# Tuning a minibinder against arsenate reductase ArsC

ArsC is a bacterial enzyme that reduces arsenate to arsenite. Here it is the target of a 74-residue helical minibinder.

Target sequence: MKILFLCVANSARSQLAEGLAKSIFGDKAEIESAGSQPSGKVQPYAIEVLKEVGIDISKNYSKFYDELSPKFFVNLDYVITLCAEEVCPVLSSAKAKKLHWPIPDPASAPEDKKLEAFRSARDSIRSKLEDFSKLHF

Starting binder: NMSADEVFEEFDNRSKAFVAENVDAEDEDAALDELWALYYRYKALLKPSYYQKLFMQLQGMILAFVYLREKLNQ

Computed backbone of the complex, before any changes:
Amino acid sequence: MKILFLCVANSARSQLAEGLAKSIFGDKAEIESAGSQPSGKVQPYAIEVLKEVGIDISKNYSKFYDELSPKFFVNLDYVITLCAEEVCPVLSSAKAKKLHWPIPDPASAPEDKKLEAFRSARDSIRSKLEDFSKLHF
Amino acid sequence: NMSADEVFEEFDNRSKAFVAENVDAEDEDAALDELWALYYRYKALLKPSYYQKLFMQLQGMILAFVYLREKLNQ
Repeated sequence: MKILFLCVANSARSQLAEGLAKSIFGDKAEIESAGSQPSGKVQPYAIEVLKEVGIDISKNYSKFYDELSPKFFVNLDYVITLCAEEVCPVLSSAKAKKLHWPIPDPASAPEDKKLEAFRSARDSIRSKLEDFSKLHF
Repeated sequence: NMSADEVFEEFDNRSKAFVAENVDAEDEDAALDELWALYYRYKALLKPSYYQKLFMQLQGMILAFVYLREKLNQ
């Protein structure tokens, strides 16, 4: 199964989702993330809150759609958008189902609340992924 | 110097020609790699604000390519 997580910057929510999905699904799914306006780097808090649960995304980076392999792109089964209040990217794929999991942007939190916001986003995304896993695997 | 509109039109024309010429290619992955390479040549002529539009054109061509191959080969 091939799954793409999307948000605008590909620096927080979609990076959390990629890391969690790889851990939960293992070899049952091929997982990527991308953004419509990539910032080029992963938020440090995203790296930190995944490290708390034993997941290392320190080598990940923010990227635009065209960095996906052509073979992965044409064979997508799911495209999952994570935007809450902003306009989500739209990708047309002949075969992929589109899902929308609105998650508040943890990067918008005040600095003294950001760690809590990233933990909350991580836990919300994990719950969505566990429900997805029960339905599909 | 090409305008953005001229870049989009030329990419559209060339990608359509590529799809028509390669619809029966034995190696689908190699043909997709070449179509993606064509996209990168035209992307290099644009400002980043145009990348999403050019990618949507590429995506349409990929979908057409895969669809036409399914109809010809099955």

The site on ArsC combines hydrophobic and aromatic residues (Phe64, Tyr65, Phe73, Val74, Leu91), charged ones (Asp66, Lys71, Lys95) and a loop stretch around Ser92 and Ser93. The binder meets it with its second and third helices.

Each trial mutates the running best, initially the starting design, and is compared with it. All structures and outcomes here are computed, not measured.

## Trial 1: F55Y

F55Y is predicted to impair binding. The binder's Phe55, on helix 3, nestles among the target's Phe64, Tyr65, Asp66, Phe73 and Leu91. Tyrosine loses the Phe73 contact, and the binder's Tyr40 drops a hydrogen bond to Asp66. The added hydroxyl may fit poorly in this largely hydrophobic spot.

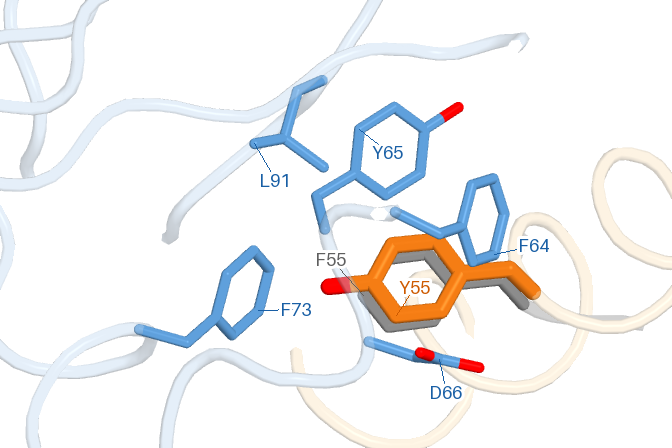
F55Y, with the old side chain in gray, the new one in orange, and the target's Phe64, Tyr65, Asp66, Phe73 and Leu91 in blue. Each close-up shows one of several predicted models, with close polar atoms joined by dashes; some don't hold up in repeat predictions, and the text doesn't count them.

## Trial 2: K43E+F55H

For this binder, K43E+F55H is expected to hinder binding severely. No reliable complex emerges, so the new contacts are unknown. On binder helix 2, Lys43 forms a salt bridge with the target's Asp66, which glutamate could repel, while histidine makes position 55 more polar. Either mutation could be responsible.

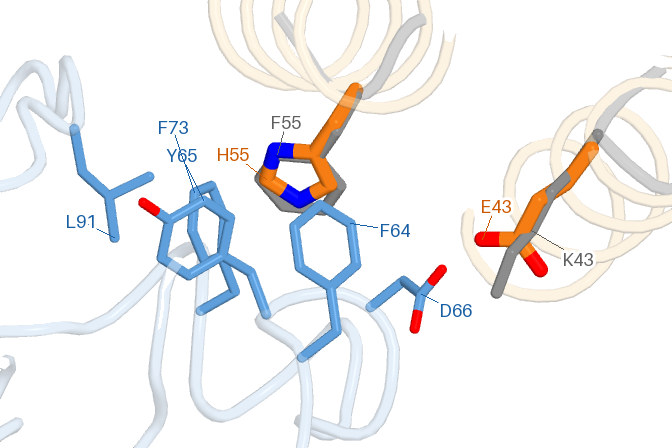
K43E+F55H laid onto the earlier pose, near the target's Phe64, Asp66 and Phe73.

## Trial 3: Y39A

Swap in Y39A and the modelled binding ends up weaker. Tyr39, on binder helix 2, rests against the target's Asp66 and hydrogen-bonds to it. Alanine has neither the reach nor the hydroxyl and makes no lasting contact, which likely explains the loss.

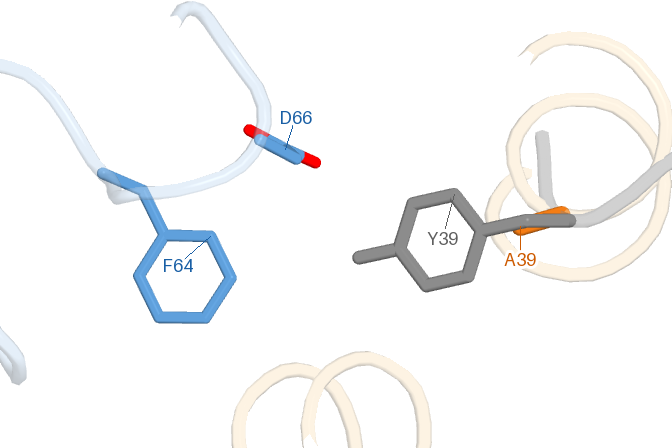
Y39A beside the target's Phe64 and Asp66.

## Trial 4: I62R

With I62R, the predicted complex is much looser. Ile62, on binder helix 3, only grazes the target's Val74, whereas arginine lies against the target's Phe73 and hydrogen-bonds to its backbone. However, the binder's Leu32, Trp36 and Tyr40 each lose an interaction, suggesting that accommodating the long, charged side chain disturbs helix 2.

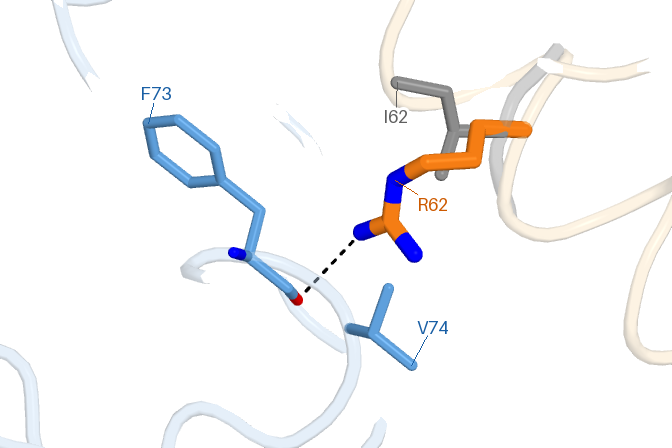
I62R beside the target's Phe73 and Val74.

## Trial 5: L32H+D33N+F55P

L32H+D33N+F55P is computed to impair binding greatly. In the running best, the binder's Leu32 touches the target's Val74, and the binder's Asp33 skims the target's Pro70. The variant cannot be placed with confidence. Proline removes the ring at position 55 and may distort helix 3, but its effect is not isolated.

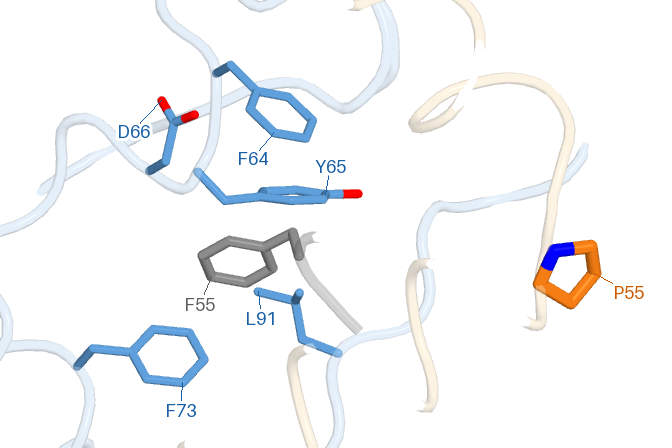
F55P laid onto the earlier pose, among the target's Phe64, Tyr65, Phe73 and Leu91.

## Trial 6: Y40F+Q52E+Q59L

Y40F+Q52E+Q59L helps this binder's predicted binding, and the variant becomes the running best. The binder's Phe40 stays against the target's Asp66 but gives up tyrosine's hydrogen bonds. On helix 3, Glu52 replaces a marginal glutamine, touching the target's Tyr65 and hydrogen-bonding to it. The binder's Leu59 retains contact with the target's Phe73 while letting go of Ser92.

The binder's Met56 and Val66 also reach the target's Leu91 and Val74, respectively. Better hydrophobic packing may outweigh the lost hydrogen bonds, though no single mutation can take the credit.

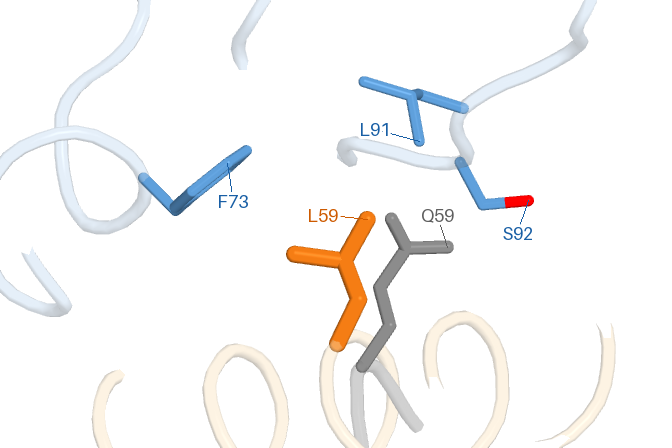
Q59L near the target's Phe73, Leu91 and Ser92.

## Trial 7: F40K+E52D+L59Q

Swap in F40K+E52D+L59Q and the binder is predicted to be weaker. Its Lys40 scarcely reaches the target's Asp66. Its shorter Asp52 keeps the hydrogen bond to the target's Tyr65 but loses the packing, and its Gln59 contacts the target's Leu91 instead of Phe73. Together, these changes suggest a less snug fit.

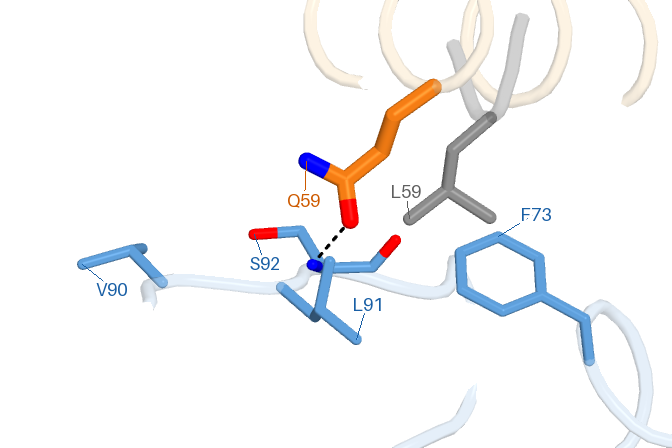
L59Q near the target's Phe73, Val90, Leu91 and Ser92.

## Trial 8: F55Y

With F55Y in the updated binder, the modelled complex is much looser than with the running best. This time tyrosine keeps the target's Phe73 but loses Leu91. It seems unable to satisfy both hydrophobic neighbors at once, as phenylalanine does.

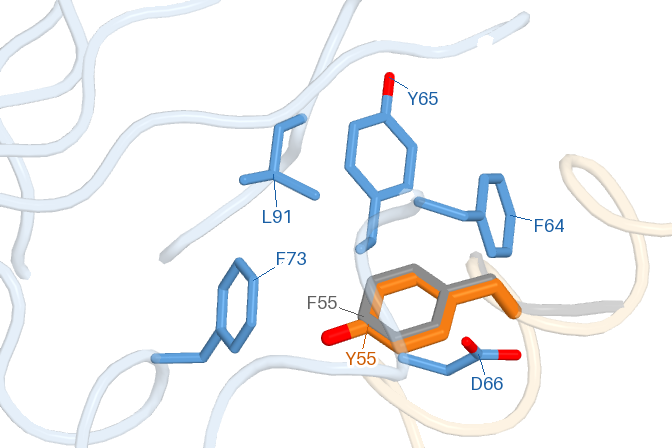
F55Y among the target's Phe64, Tyr65, Asp66, Phe73 and Leu91.

## Trial 9: F55I

F55I is expected to impair binding. Isoleucine still meets the target's Phe64, Tyr65 and Asp66 but misses Phe73 and Leu91, and the binder's Glu52 no longer rests against Tyr65. Hydrophobicity alone appears insufficient without the ring's reach.

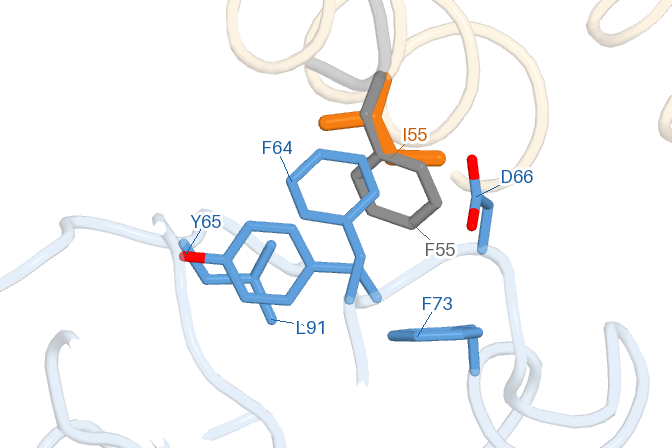
F55I among the target's Phe64, Tyr65, Asp66, Phe73 and Leu91.

## Trial 10: D29N

For this binder, D29N is predicted to be roughly neutral, and it is not carried forward. Asp29, on binder helix 2, forms a salt bridge with the target's Lys71. Asparagine stays in contact without the charge, so that bridge probably contributes little.

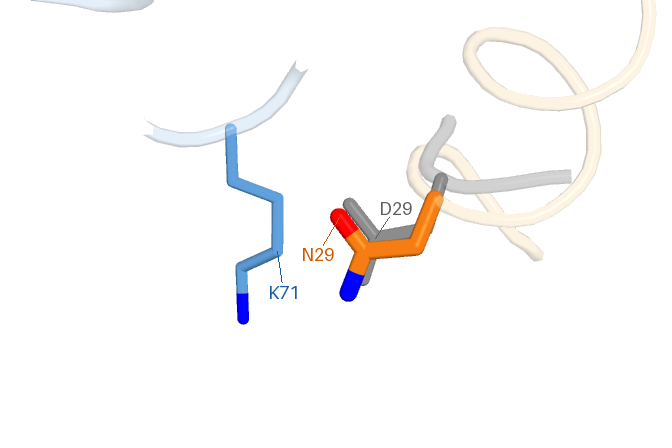
D29N beside the target's Lys71.

## Trial 11: M56Q+I62L

Swap in M56Q+I62L and the computed binding ends up stronger, making this the running best. The binder's Met56 lies against the target's Tyr65 and Leu91. Glutamine keeps the Leu91 contact and hydrogen-bonds to the target's backbone at Val90, Ser92 and Ser93, and to the Ser93 side chain. Its amide can both donate and accept hydrogen bonds, which suits an exposed loop.

Meanwhile, the binder's Leu62 settles against the target's Phe73, where isoleucine only skims Val74, and the binder's Trp36 loses its packing against the target's Asp66. Either mutation, or both, could drive the gain.

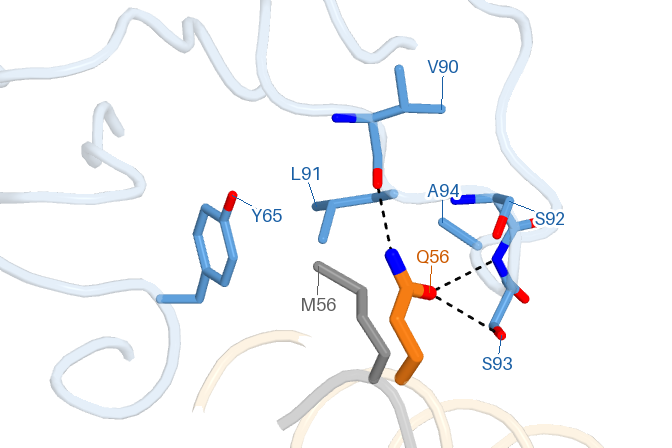
M56Q beside the target's Tyr65 and its loop from Val90 to Ala94.

## Trial 12: K43R+E52K+L62I

The complex bearing K43R+E52K+L62I is predicted to be looser. The binder's Arg43 preserves the salt bridge to the target's Asp66, which the binder's Trp36 touches again. But lysine at binder position 52 loses the hydrogen bond and packing with the target's Tyr65, and isoleucine at 62 withdraws from the target's Phe73. Those losses plausibly explain the result.

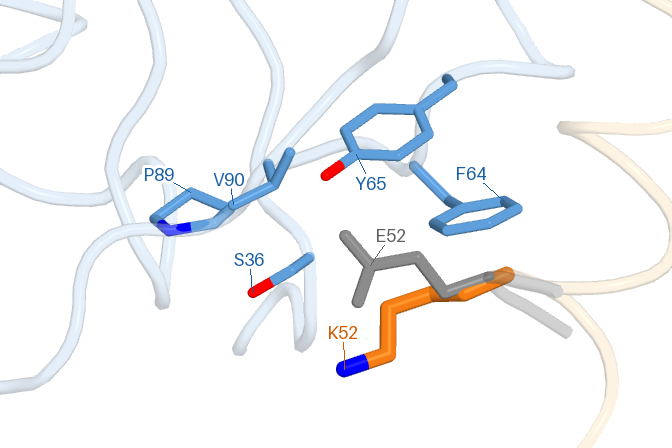
E52K near the target's Ser36, Phe64 and Tyr65.

## Trial 13: F55Y

In this background, F55Y is predicted to impair binding sharply. Tyrosine loses the target's Phe73, and the binder's Gln56 slips off the target's Leu91. A new contact between the binder's Leu62 and the target's Val74 apparently cannot compensate.

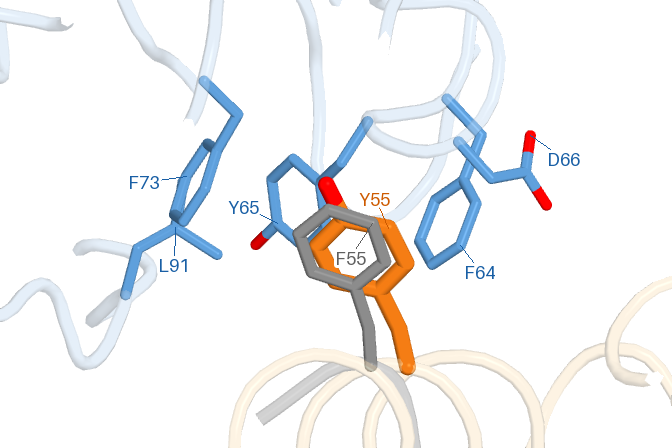
F55Y among the target's Phe64, Tyr65, Asp66, Phe73 and Leu91.

## Trial 14: L32V+Y51R+F55D

For this binder, L32V+Y51R+F55D greatly hinders modelled binding. In the running best, the binder's Leu32 now touches the target's Pro70, and its Tyr51 leans on the target's Phe64. The variant yields no trustworthy arrangement. Replacing two aromatic side chains with charges beside a hydrophobic patch is a plausible cause.

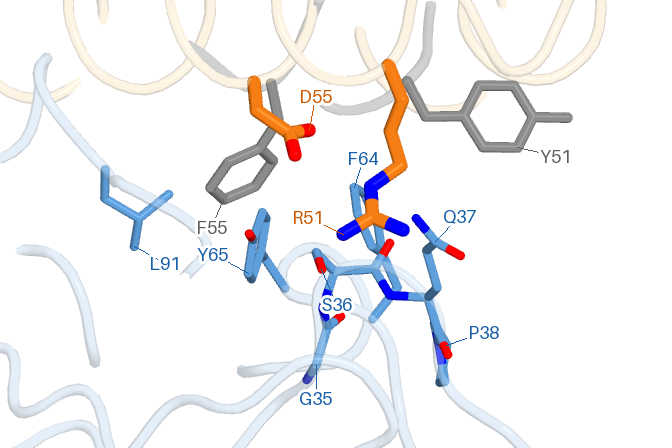
Y51R+F55D laid onto the earlier pose, near the target's Ser36, Phe64, Tyr65 and Leu91.

## Trial 15: E28R+F55E+L63M

Swap in E28R+F55E+L63M and the binder is expected to be far weaker. Beforehand, its Glu28 grazes the target's Val74, and its Leu63 rests against the target's Ser93 and Lys95. Afterward, the complex is too uncertain to interpret. Burying a charge at position 55 would be costly, although the other mutations may contribute.

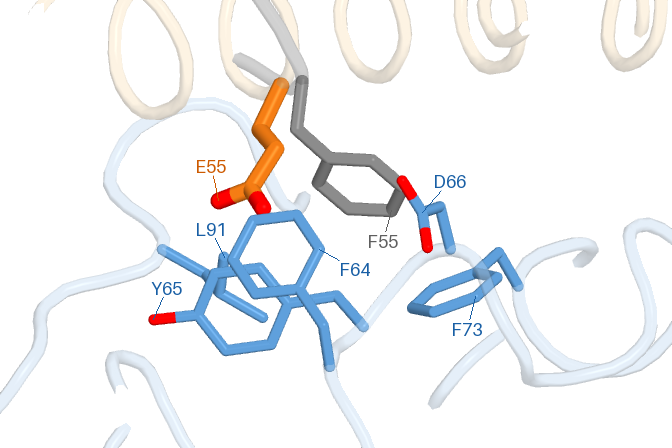
F55E laid onto the earlier pose, among the target's Phe64, Asp66, Phe73 and Leu91.

## Trial 16: L32E+Y51A+Q56M

With L32E+Y51A+Q56M, the computed complex is looser. Binder position 32 trades contact with the target's Pro70 for a salt bridge to Lys71. The binder's Ala51 still touches the target's Phe64, with less surface to offer. Its Met56 lies against the target's Tyr65 and Leu91 but forfeits the loop hydrogen bonds.

Nearby, the binder's Phe55 loses the target's Leu91, its Leu62 shifts from the target's Phe73 to Pro70 and Val74, and its Trp36 gains a hydrogen bond to the target's backbone. The losses seem to dominate, but cannot be assigned to one mutation.

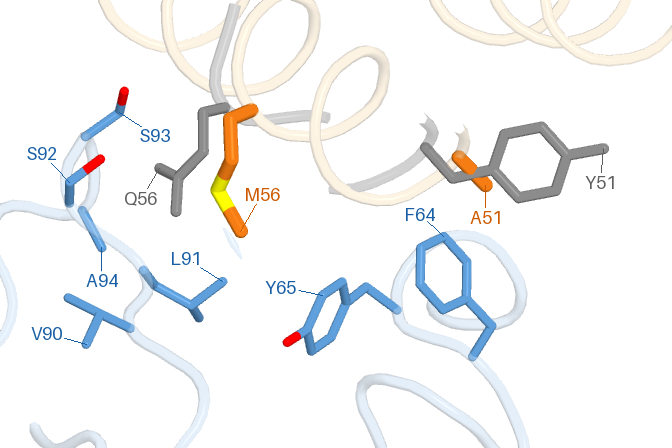
Y51A+Q56M near the target's Phe64, Tyr65 and the loop from Val90 to Ala94.

## Trial 17: F55L

F55L is predicted to impair binding severely. Leucine keeps the target's Phe64 and Tyr65 but loses Asp66, Phe73 and Leu91, while the binder's Leu62 picks up the target's Val74. Like isoleucine, leucine seems unable to fill the space occupied by the flat ring.

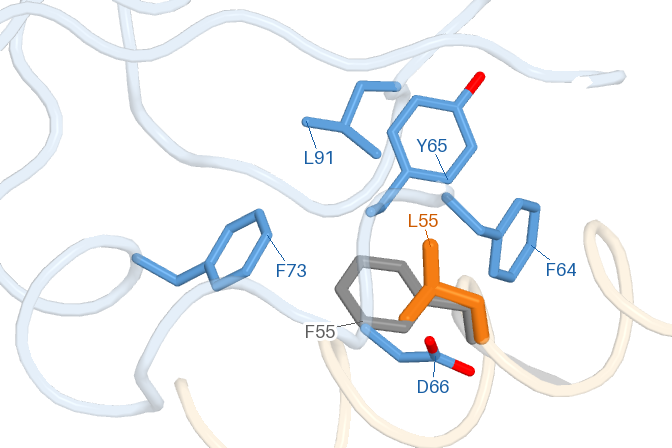
F55L among the target's Phe64, Tyr65, Asp66, Phe73 and Leu91.

## Trial 18: L63D

For this binder, L63D greatly helps predicted binding and gives a new running best. Leu63, on binder helix 3, simply rests against the target's Ser93 and Lys95. Aspartate hydrogen-bonds to Ser93 and to the backbone of the target's Ala94, which it also packs against. A short hydrogen-bond acceptor appears to suit this polar loop better than a greasy side chain.

Elsewhere, the binder's Gln56 shifts from the target's Val90 and Leu91 toward Ser92, its Leu62 gains the target's Val74, and its Glu52 loses packing with the target's Tyr65 while keeping the hydrogen bond.

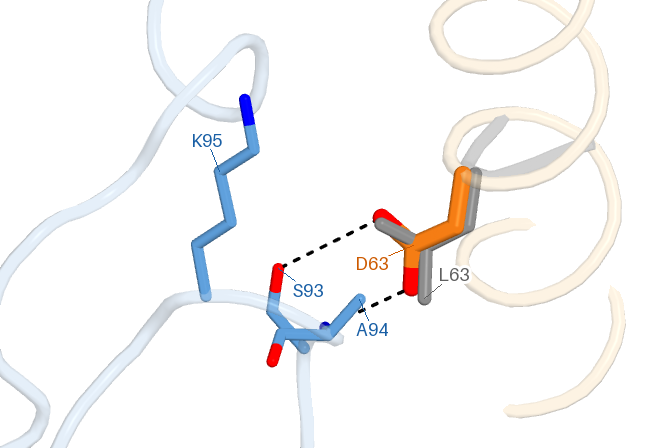
L63D beside the target's Ser93, Ala94 and Lys95.

## The final design

The best design overall carries Y40F+Q52E+M56Q+Q59L+I62L+L63D. It is predicted to bind far better than the start, with a confidently modelled interface.

Final binder: NMSADEVFEEFDNRSKAFVAENVDAEDEDAALDELWALYFRYKALLKPSYYEKLFQQLLGMLDAFVYLREKLNQ

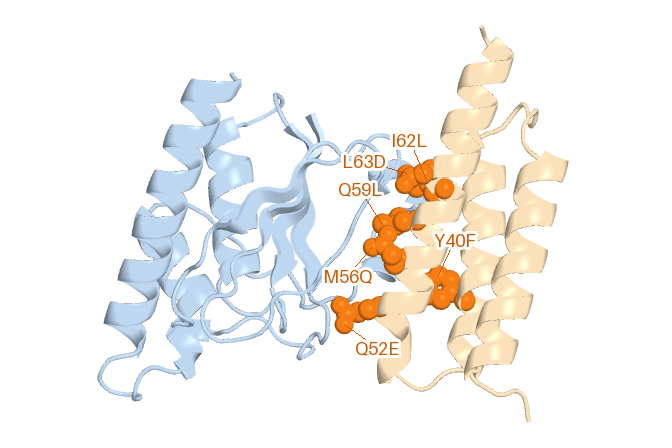
The final complex, with the target in pale blue, the binder in pale orange and the mutated side chains as orange spheres.

## What ArsC wants from a binder

The predictions favor phenylalanine at binder position 55, spanning the target's Phe64, Tyr65, Asp66, Phe73 and Leu91. Tyrosine, isoleucine and leucine each fare worse there, and every combination placing histidine, proline or an acid there fares far worse. Leucines at binder positions 59 and 62 accompany it against the target's Phe73, though both arrive with other mutations.

Around that center, the favored designs supply polar partners. The clearest case is the binder's Asp63, facing the target's Ser93 and Ala94. Combined mutations also support glutamine at 56 for the same loop and glutamate at 52 for the target's Tyr65. The target's Asp66 is well served by the binder's Tyr39, alongside a retained positive charge at 43, while the charge at binder position 29 appears dispensable.

The changes to avoid, according to these predictions, are replacing the binder's Phe55, trimming its Tyr39 to alanine and putting arginine at position 62.